# Side-chain swaps in a minibinder against NrdR

The target is the ATP-cone domain of the transcriptional repressor NrdR from *Prochlorococcus marinus*.

Target sequence: ITVIKRSESKETFSRSKLLNGLIRACEKTCIDNQKIESIVDEIEIQLQQRNMKEVSSSDLGEMVLGQLKGLSEVAYIRFASVYRQFNGIND

Starting binder: SNILNMSLDELVDLMKLSPKEFVDFVAPNLSPSQGKLLRELFKKLKKGMSVDEVEEMLKNHGVNERILLVIIAKAKFYYGPPEYKKDILDV

Computed backbone of the complex, before any changes:
């Protein structure tokens, strides 16, 4: 499956990138690595069930946020604020 | 401003604020001593203090758990290790 990045470049979906991003967002939360693995598995299943050859990074991000919404407010906020590219310009 | 009653989406919207605007919004939800500490710590973050140390100092001064989680999400967004944003964006 291919991820269409924000730059419109195409990249093969990477389980390890998804896993690493979730590990960062879930640091010091109640979500342990076993649960993170389950989230990744669920997203892979959703992509397969939709028979998707390509997914936009925006759509992938919203799938991740959907998994986090019921599990951890802080993980949701961390992921959403970074992945949606809010302005982070220093003073 | 009652940060304890804000929805998840409202808390995500706080991440759009500049660091100064964020601190000015959050500090009134804290005691005067906690608010003063928050302002000092954000100045020290800009100068390279670690987010983990900021978290410990605010926790030790009794900052409410939910407010603390929001503050640390904001601190990580601006001043966290470079791989934090990179790993989430790479998803």
């Amino acid at each position: 499956i291919t991820v269409i990045k924000r730059s419109e470049s195409k990249e093969t979906f990477s389980r390890s990138k998804l896993l690493n991003g979730l590990i960062r967002a879930c640091e010091k939360t109640c979500i342990d690595n076993q649960k993170i693995e389950s989230i990744v598995d669920e997203i892979e299943i959703q992509l397969q069930q939709r028979n998707m050859k390509e997914v936009s990074s925006s759509d992938l991000g919203e799938m991740v946020l959907g998994q986090l919404k019921g599990l951890s407010e802080v993980a949701y906020i961390r992921f959403a604020s970074v992945y949606r590219q809010f302005n982070g310009i220093n003073d | 401003s009652n940060i304890l009653n804000m929805s998840l989406d409202e808390l995500v919207d706080l991440m759009k604020l500049s660091p100064k605007e964020f601190v000015d919004f959050v500090a009134p939800n804290l005691s005067p001593s906690q608010g003063k500490l928050l302002r000092e710590l954000f100045k020290k973050l800009k100068k390279g203090m670690s987010v983990d140390e900021v978290e410990e100092m605010l926790k030790n001064h009794g900052v409410n758990e939910r407010i603390l989680l929001v503050i640390i999400a904001k601190a990580k967004f601006y001043y966290g290790p470079p791989e934090y944003k990179k790993d989430i964006l790479d998803v």

All structures and effects on binding described here are computed predictions, not measurements.

## Step 1: Position 89

When tyrosine is introduced in place of the binder's Leu89, the predicted complex is far weaker. Leucine, in helix 6, rests against target Val82 and Gln85. The variant cannot be placed reliably, so it is only an inference that the ring is too bulky.

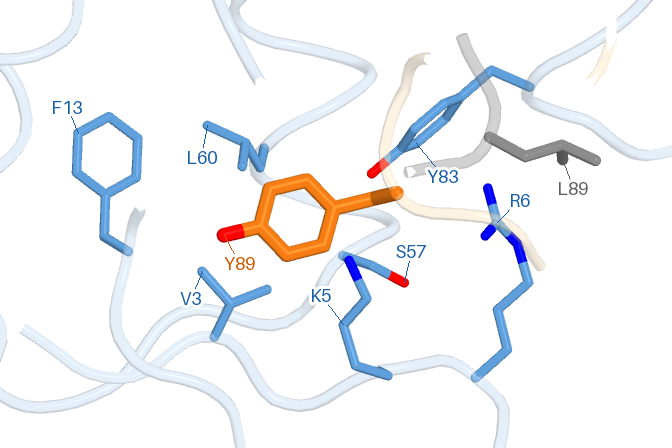
Tyrosine (orange) in place of Leu89 (gray), overlaid on the earlier pose near target Lys5, Arg6 and Tyr83 (blue). Here and below, any dashes link polar atoms that lie close in one sampled model; the text counts only contacts that most of the models share.

## Step 2: Position 91

Isoleucine in place of the binder's Val91, versus the starting design, is a predicted tie. Both side chains nestle among target Leu18, Leu60, Phe79 and Tyr83, so the extra carbon finds no new partner. Valine stays.

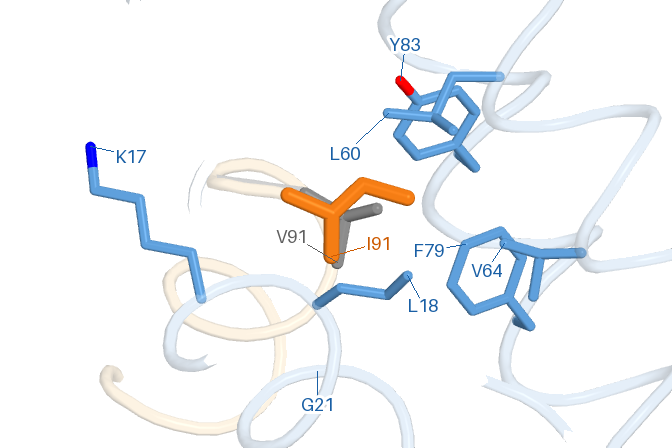
Isoleucine in place of Val91, with target Leu18, Leu60, Phe79 and Tyr83.

## Step 3: Position 90

Modelled binding with tyrosine in place of the binder's Asp90 seems weaker than for the starting design. A backbone hydrogen bond to target Lys5 gives way to contacts with target Val3, Glu11, Ser14, Lys17 and Leu60. Contacts also shift around distant helix 1, which obscures the cause.

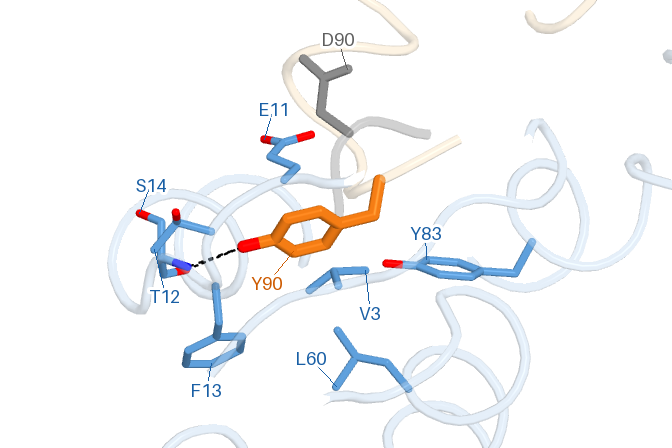
Tyrosine in place of Asp90, with target Val3, Glu11 and Ser14.

## Step 4: Position 89

If glutamine in place of the binder's Leu89 is tested, it is expected to come out ahead of the starting design. It keeps the contact with target Val82 and drops that with Gln85, while binder Asp87 reaches target Asn20. A flexible polar side chain may suit this spot better than leucine or tyrosine. Gln89 is carried forward.

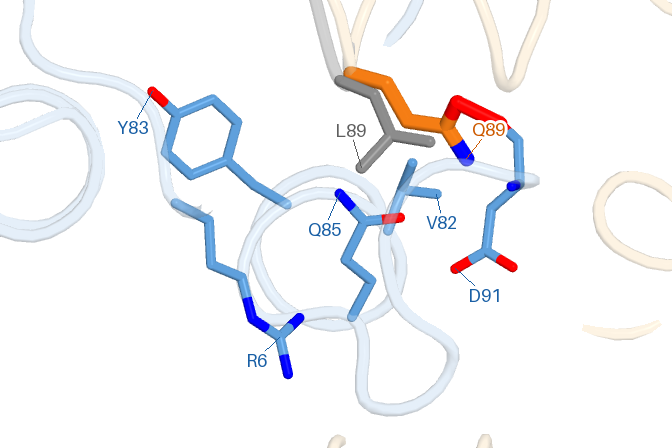
Glutamine in place of Leu89, with target Arg6, Val82 and Gln85.

## Step 5: Positions 77 and 89

This mutant has methionine in place of Phe77 and alanine in place of Gln89; predicted binding is preserved. Both old residues touch target Val82. Methionine only grazes target Ser81 and Gln85, while alanine meets target Phe86 and makes a backbone hydrogen bond to Asn87. Gains and losses may cancel, and neither swap is kept.

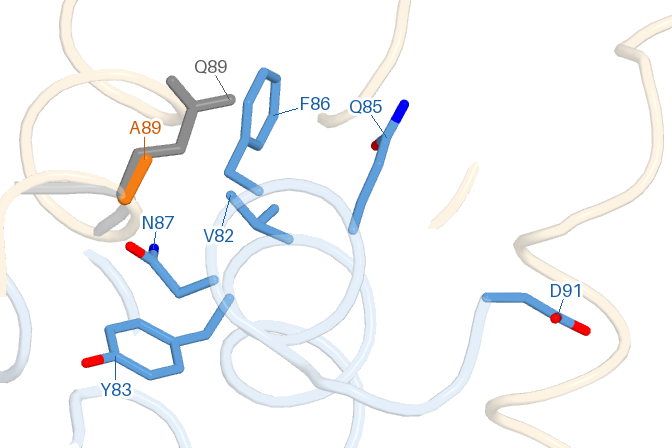
Alanine in place of Gln89, with target Val82, Phe86 and Asn87.

## Step 6: Position 8

With tyrosine in place of Leu8, the binder's computed affinity decreases. Leucine, in helix 1, lies against target Glu73, Tyr76 and Ile77. Tyrosine leaves Ile77 and hydrogen-bonds to the backbone of target Lys69, perhaps because its ring fits poorly in leucine's space.

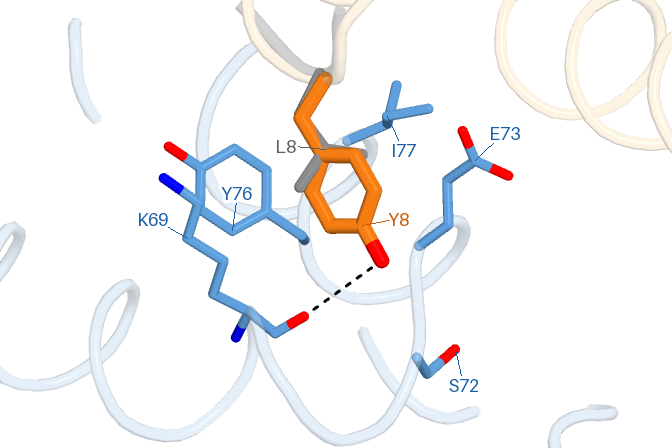
Tyrosine in place of Leu8, with target Lys69, Glu73 and Tyr76.

## Step 7: Position 91

When isoleucine is introduced in place of Val91, now alongside the binder's Gln89, the modelled complex is weaker. The contacts do not explain this, since isoleucine adds target Gly21, Leu60 and a backbone hydrogen bond to Lys5. The same swap ties in step 2, so its effect may depend on its neighbours.

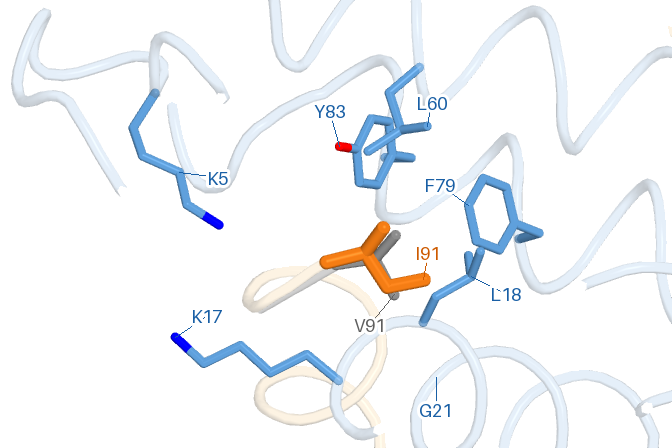
Isoleucine in place of Val91, with target Lys5, Leu18, Gly21 and Leu60.

## Step 8: Position 84

Glutamine in place of the binder's Tyr84, versus the best design so far, is at a predicted disadvantage. Tyrosine leans on target Arg78, whereas glutamine turns to target Arg24 and hydrogen-bonds to Glu27. Binder Lys76 loses its salt bridge to that glutamate. The ring may offer packing that an amide cannot replace.

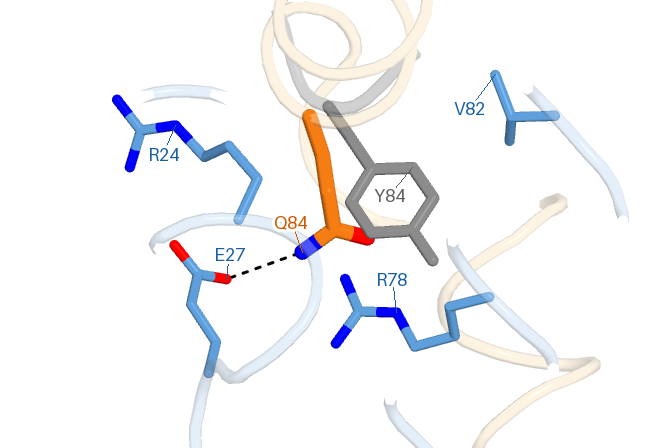
Glutamine in place of Tyr84, with target Arg24, Glu27 and Arg78.

## Step 9: Positions 83 and 90

With tryptophan in place of Glu83 and glutamine in place of Asp90, computed binding seems weaker than for the best design so far. Tryptophan makes fuller contact with target Arg24, but position 90 loses its backbone hydrogen bond to target Lys5. That loss echoes step 3, though either swap could be responsible.

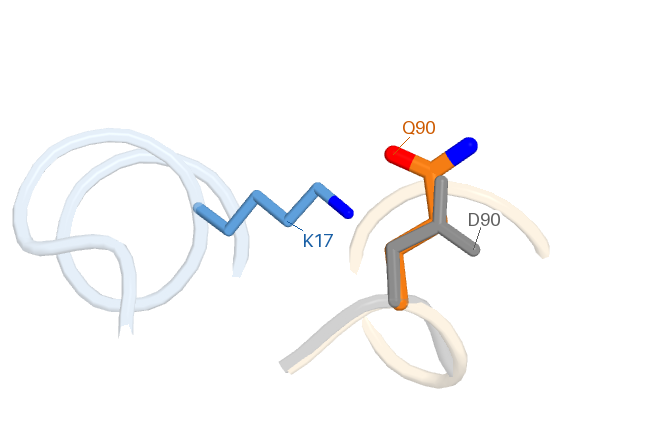
Glutamine in place of Asp90, with target Lys17.

## Step 10: Position 77

If lysine in place of the binder's Phe77 is tested, it is predicted to come out ahead of the best design so far. Phenylalanine, in helix 5, touches target Val82. Lysine instead hydrogen-bonds to target Gln85 and the backbone of Ser81. This polar patch seems to reward a donor, which neither phenylalanine nor methionine supplies. Lys77 is carried forward.

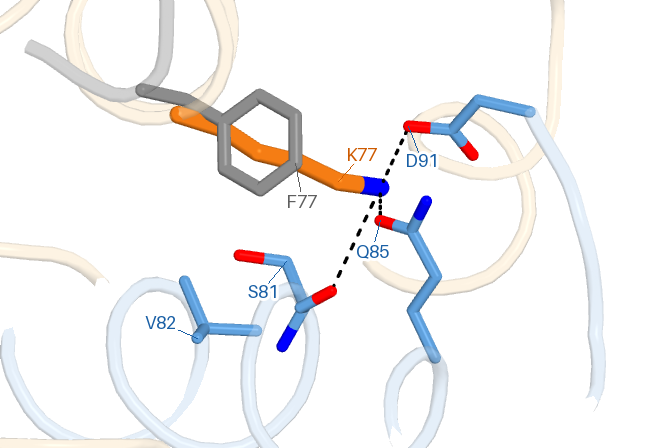
Lysine in place of Phe77, with target Ser81, Val82 and Gln85.

## Step 11: Positions 87 and 88

This mutant has alanine in place of Asp87 and asparagine in place of Ile88; predicted binding is greatly diminished. Asp87 forms a salt bridge with target Arg24, and Ile88 sits among target Arg24, Ala25, Phe79, Val82 and Tyr83. No dependable arrangement emerges for the variant. Losing the charge pair, putting an amide into a greasy site, or both could explain it.

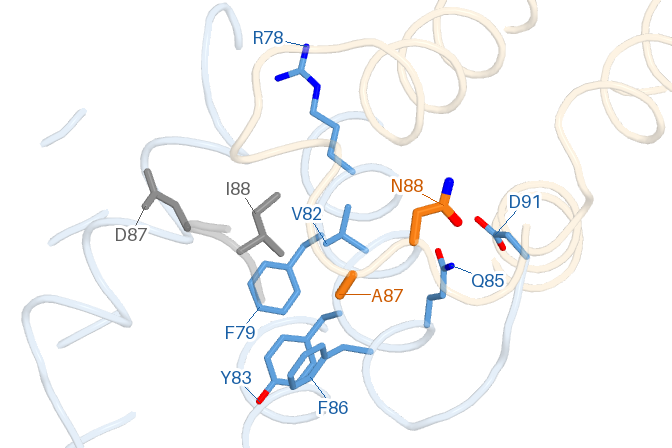
Alanine in place of Asp87 and asparagine in place of Ile88, overlaid on the earlier pose near target Phe79, Val82 and Tyr83.

## Step 12: Positions 8 and 78

With glutamine in place of Leu8 and asparagine in place of Tyr78, the binder's predicted affinity increases. Glutamine stays against target Glu73 and Tyr76 but releases Ile77. Tyr78 has no lasting partner, whereas asparagine hydrogen-bonds to the backbone of target Asp91. Elsewhere, binder Val91 regains target Leu60. Neither swap can be credited alone, and both are carried forward.

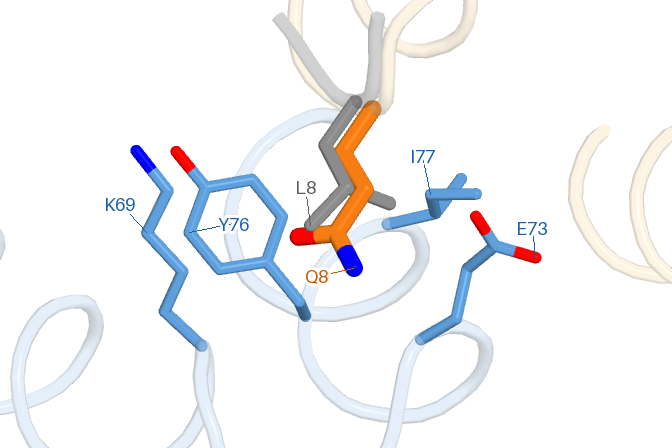
Glutamine in place of Leu8, with target Glu73, Tyr76 and Ile77.

## Step 13: Positions 8 and 89

When aspartates are introduced in place of the binder's Gln8 and Gln89, the computed complex is far weaker. Asp8 brings a negative charge beside target Glu73, and binder Leu11 and Val12 lose contacts. Asp89 trades target Val82 for a salt bridge with Arg6. Repulsion at position 8 is a plausible cause, but is not isolated.

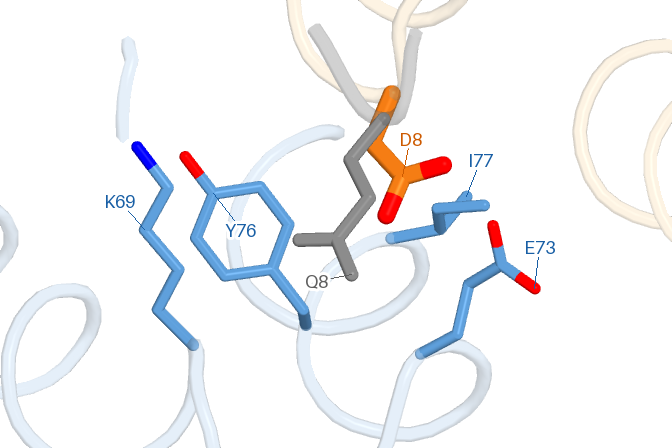
Aspartate in place of Gln8, with target Glu73, Tyr76 and Ile77.

## Step 14: Position 91

Threonine in place of the binder's Val91 leaves the predicted advantage with the best design so far. It keeps target Leu18, Phe79 and Tyr83 but loses Leu60. Threonine resembles valine in shape, so the likely cost is a hydroxyl in a hydrophobic pocket.

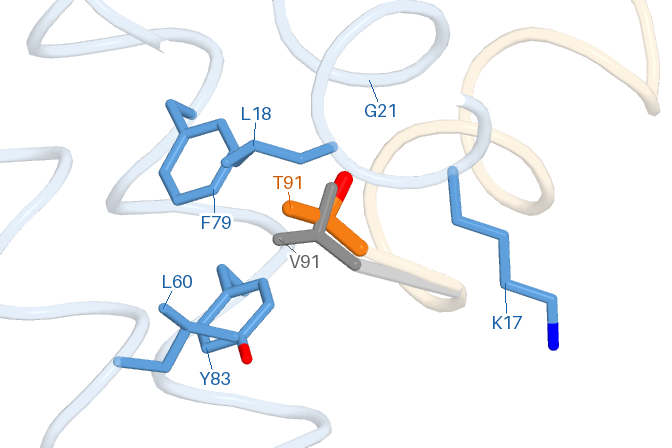
Threonine in place of Val91, with target Leu18, Leu60, Phe79 and Tyr83.

## Step 15: Position 69

Modelled binding with valine in place of the binder's Leu69 seems level with the best design so far. Both touch target Val74, so a shorter hydrophobic side chain apparently suffices. Leucine stays.

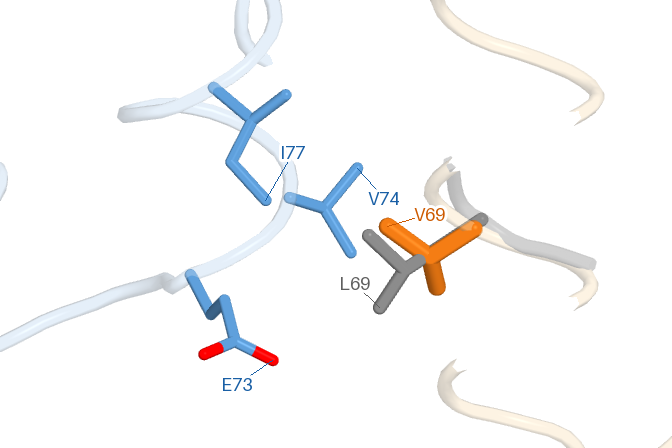
Valine in place of Leu69, with target Glu73, Val74 and Ile77.

## Step 16: Position 52

If leucine in place of the binder's Asp52 is tested, it is expected to come out level with the best design so far. A salt bridge with target Lys28 becomes a glancing contact. The pair seems to contribute little, as is common where water competes for charges. Aspartate stays.

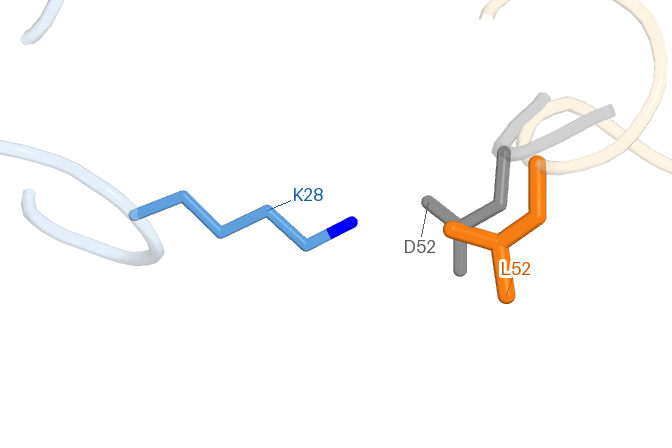
Leucine in place of Asp52, with target Lys28.

## Step 17: Position 9

This mutant has glutamate in place of Asp9; computed binding is preserved. Either acid hydrogen-bonds to target Tyr76 and pairs with target Arg84, suggesting some tolerance for length. Aspartate is retained.

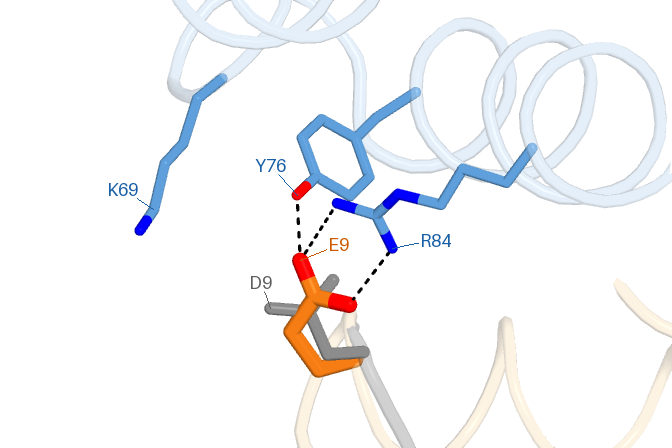
Glutamate in place of Asp9, with target Tyr76 and Arg84.

## Step 18: Positions 8 and 88

With tyrosine in place of Gln8 and lysine in place of Ile88, the binder's predicted affinity decreases sharply. Its placement is too uncertain to read contacts. Burying a charge beside target Phe79, Val82 and Tyr83 is probably costly, but tyrosine at position 8, unfavorable in step 6, may contribute.

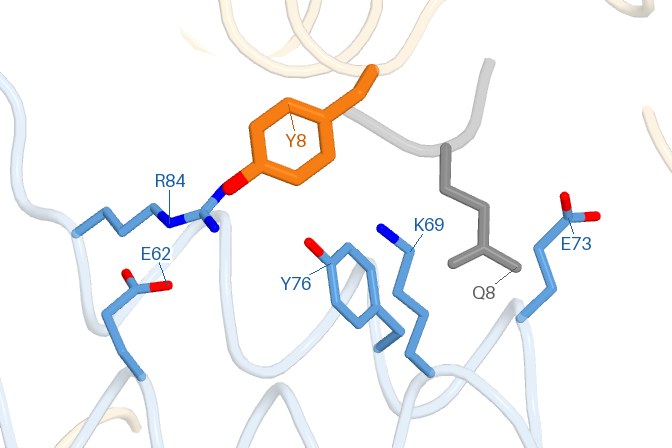
Tyrosine in place of Gln8, overlaid on the earlier pose near target Lys69, Glu73 and Tyr76.

## Step 19: Position 76

When leucine is introduced in place of the binder's Lys76, predicted binding is essentially no different. Lysine pairs with target Glu27 but lies near the positive charge of target Arg78. Leucine simply rests against that arginine, so lost attraction and relieved repulsion may balance. Lysine stays.

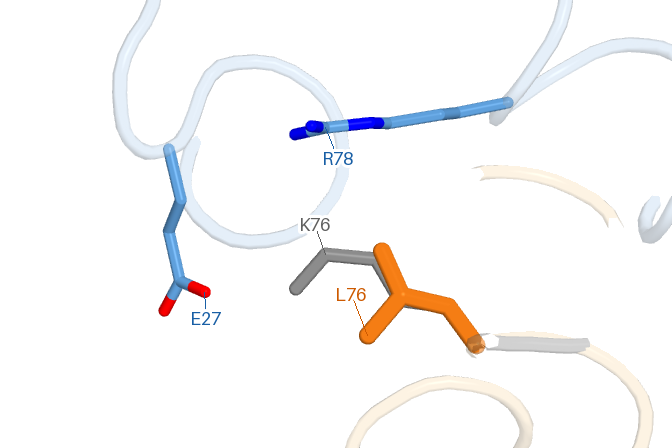
Leucine in place of Lys76, with target Glu27 and Arg78.

## What this target wants from a binder

The best design overall comes from step 12. It carries Gln8, Lys77, Asn78 and Gln89, and is predicted to bind far better than the start.

Final binder: SNILNMSQDELVDLMKLSPKEFVDFVAPNLSPSQGKLLRELFKKLKKGMSVDEVEEMLKNHGVNERILLVIIAKAKKNYGPPEYKKDIQDV

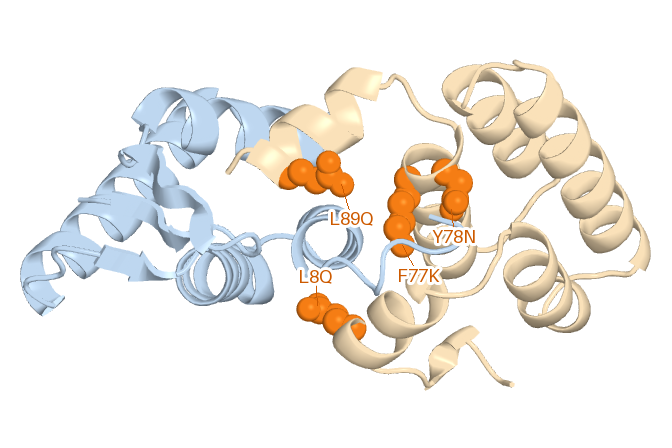
The final complex, with the target pale blue, the binder pale orange and side chains that differ from the start as orange spheres.

The predictions favor hydrophobic anchors near the binder's C-terminus: Ile88 against target Ala25, Phe79, Val82 and Tyr83, and Val91 in the adjoining pocket by target Leu18 and Leu60. Around them, they favor keeping Tyr84 on target Arg78, Asp87 paired with target Arg24, and Asp90 beside target Lys5. In helix 1, binder Leu11, Val12 and Met15 cover the target helix from Tyr76 to Ser81, while an acid at position 9 meets target Arg84.

Polar side chains are favored beside these anchors: glutamine at 89 and lysine at 77, which pairs with target Asp91 in the final model. Gln8 and Asn78 are supported only together. Binder positions 52, 69 and 76 tolerate the swaps tried.

The predictions argue against tyrosine at binder positions 8, 89 and 90, glutamine at 84, and a larger or more polar residue at 91. Paired swaps also suggest avoiding a polar or charged residue at 88 and an acid facing target Glu73.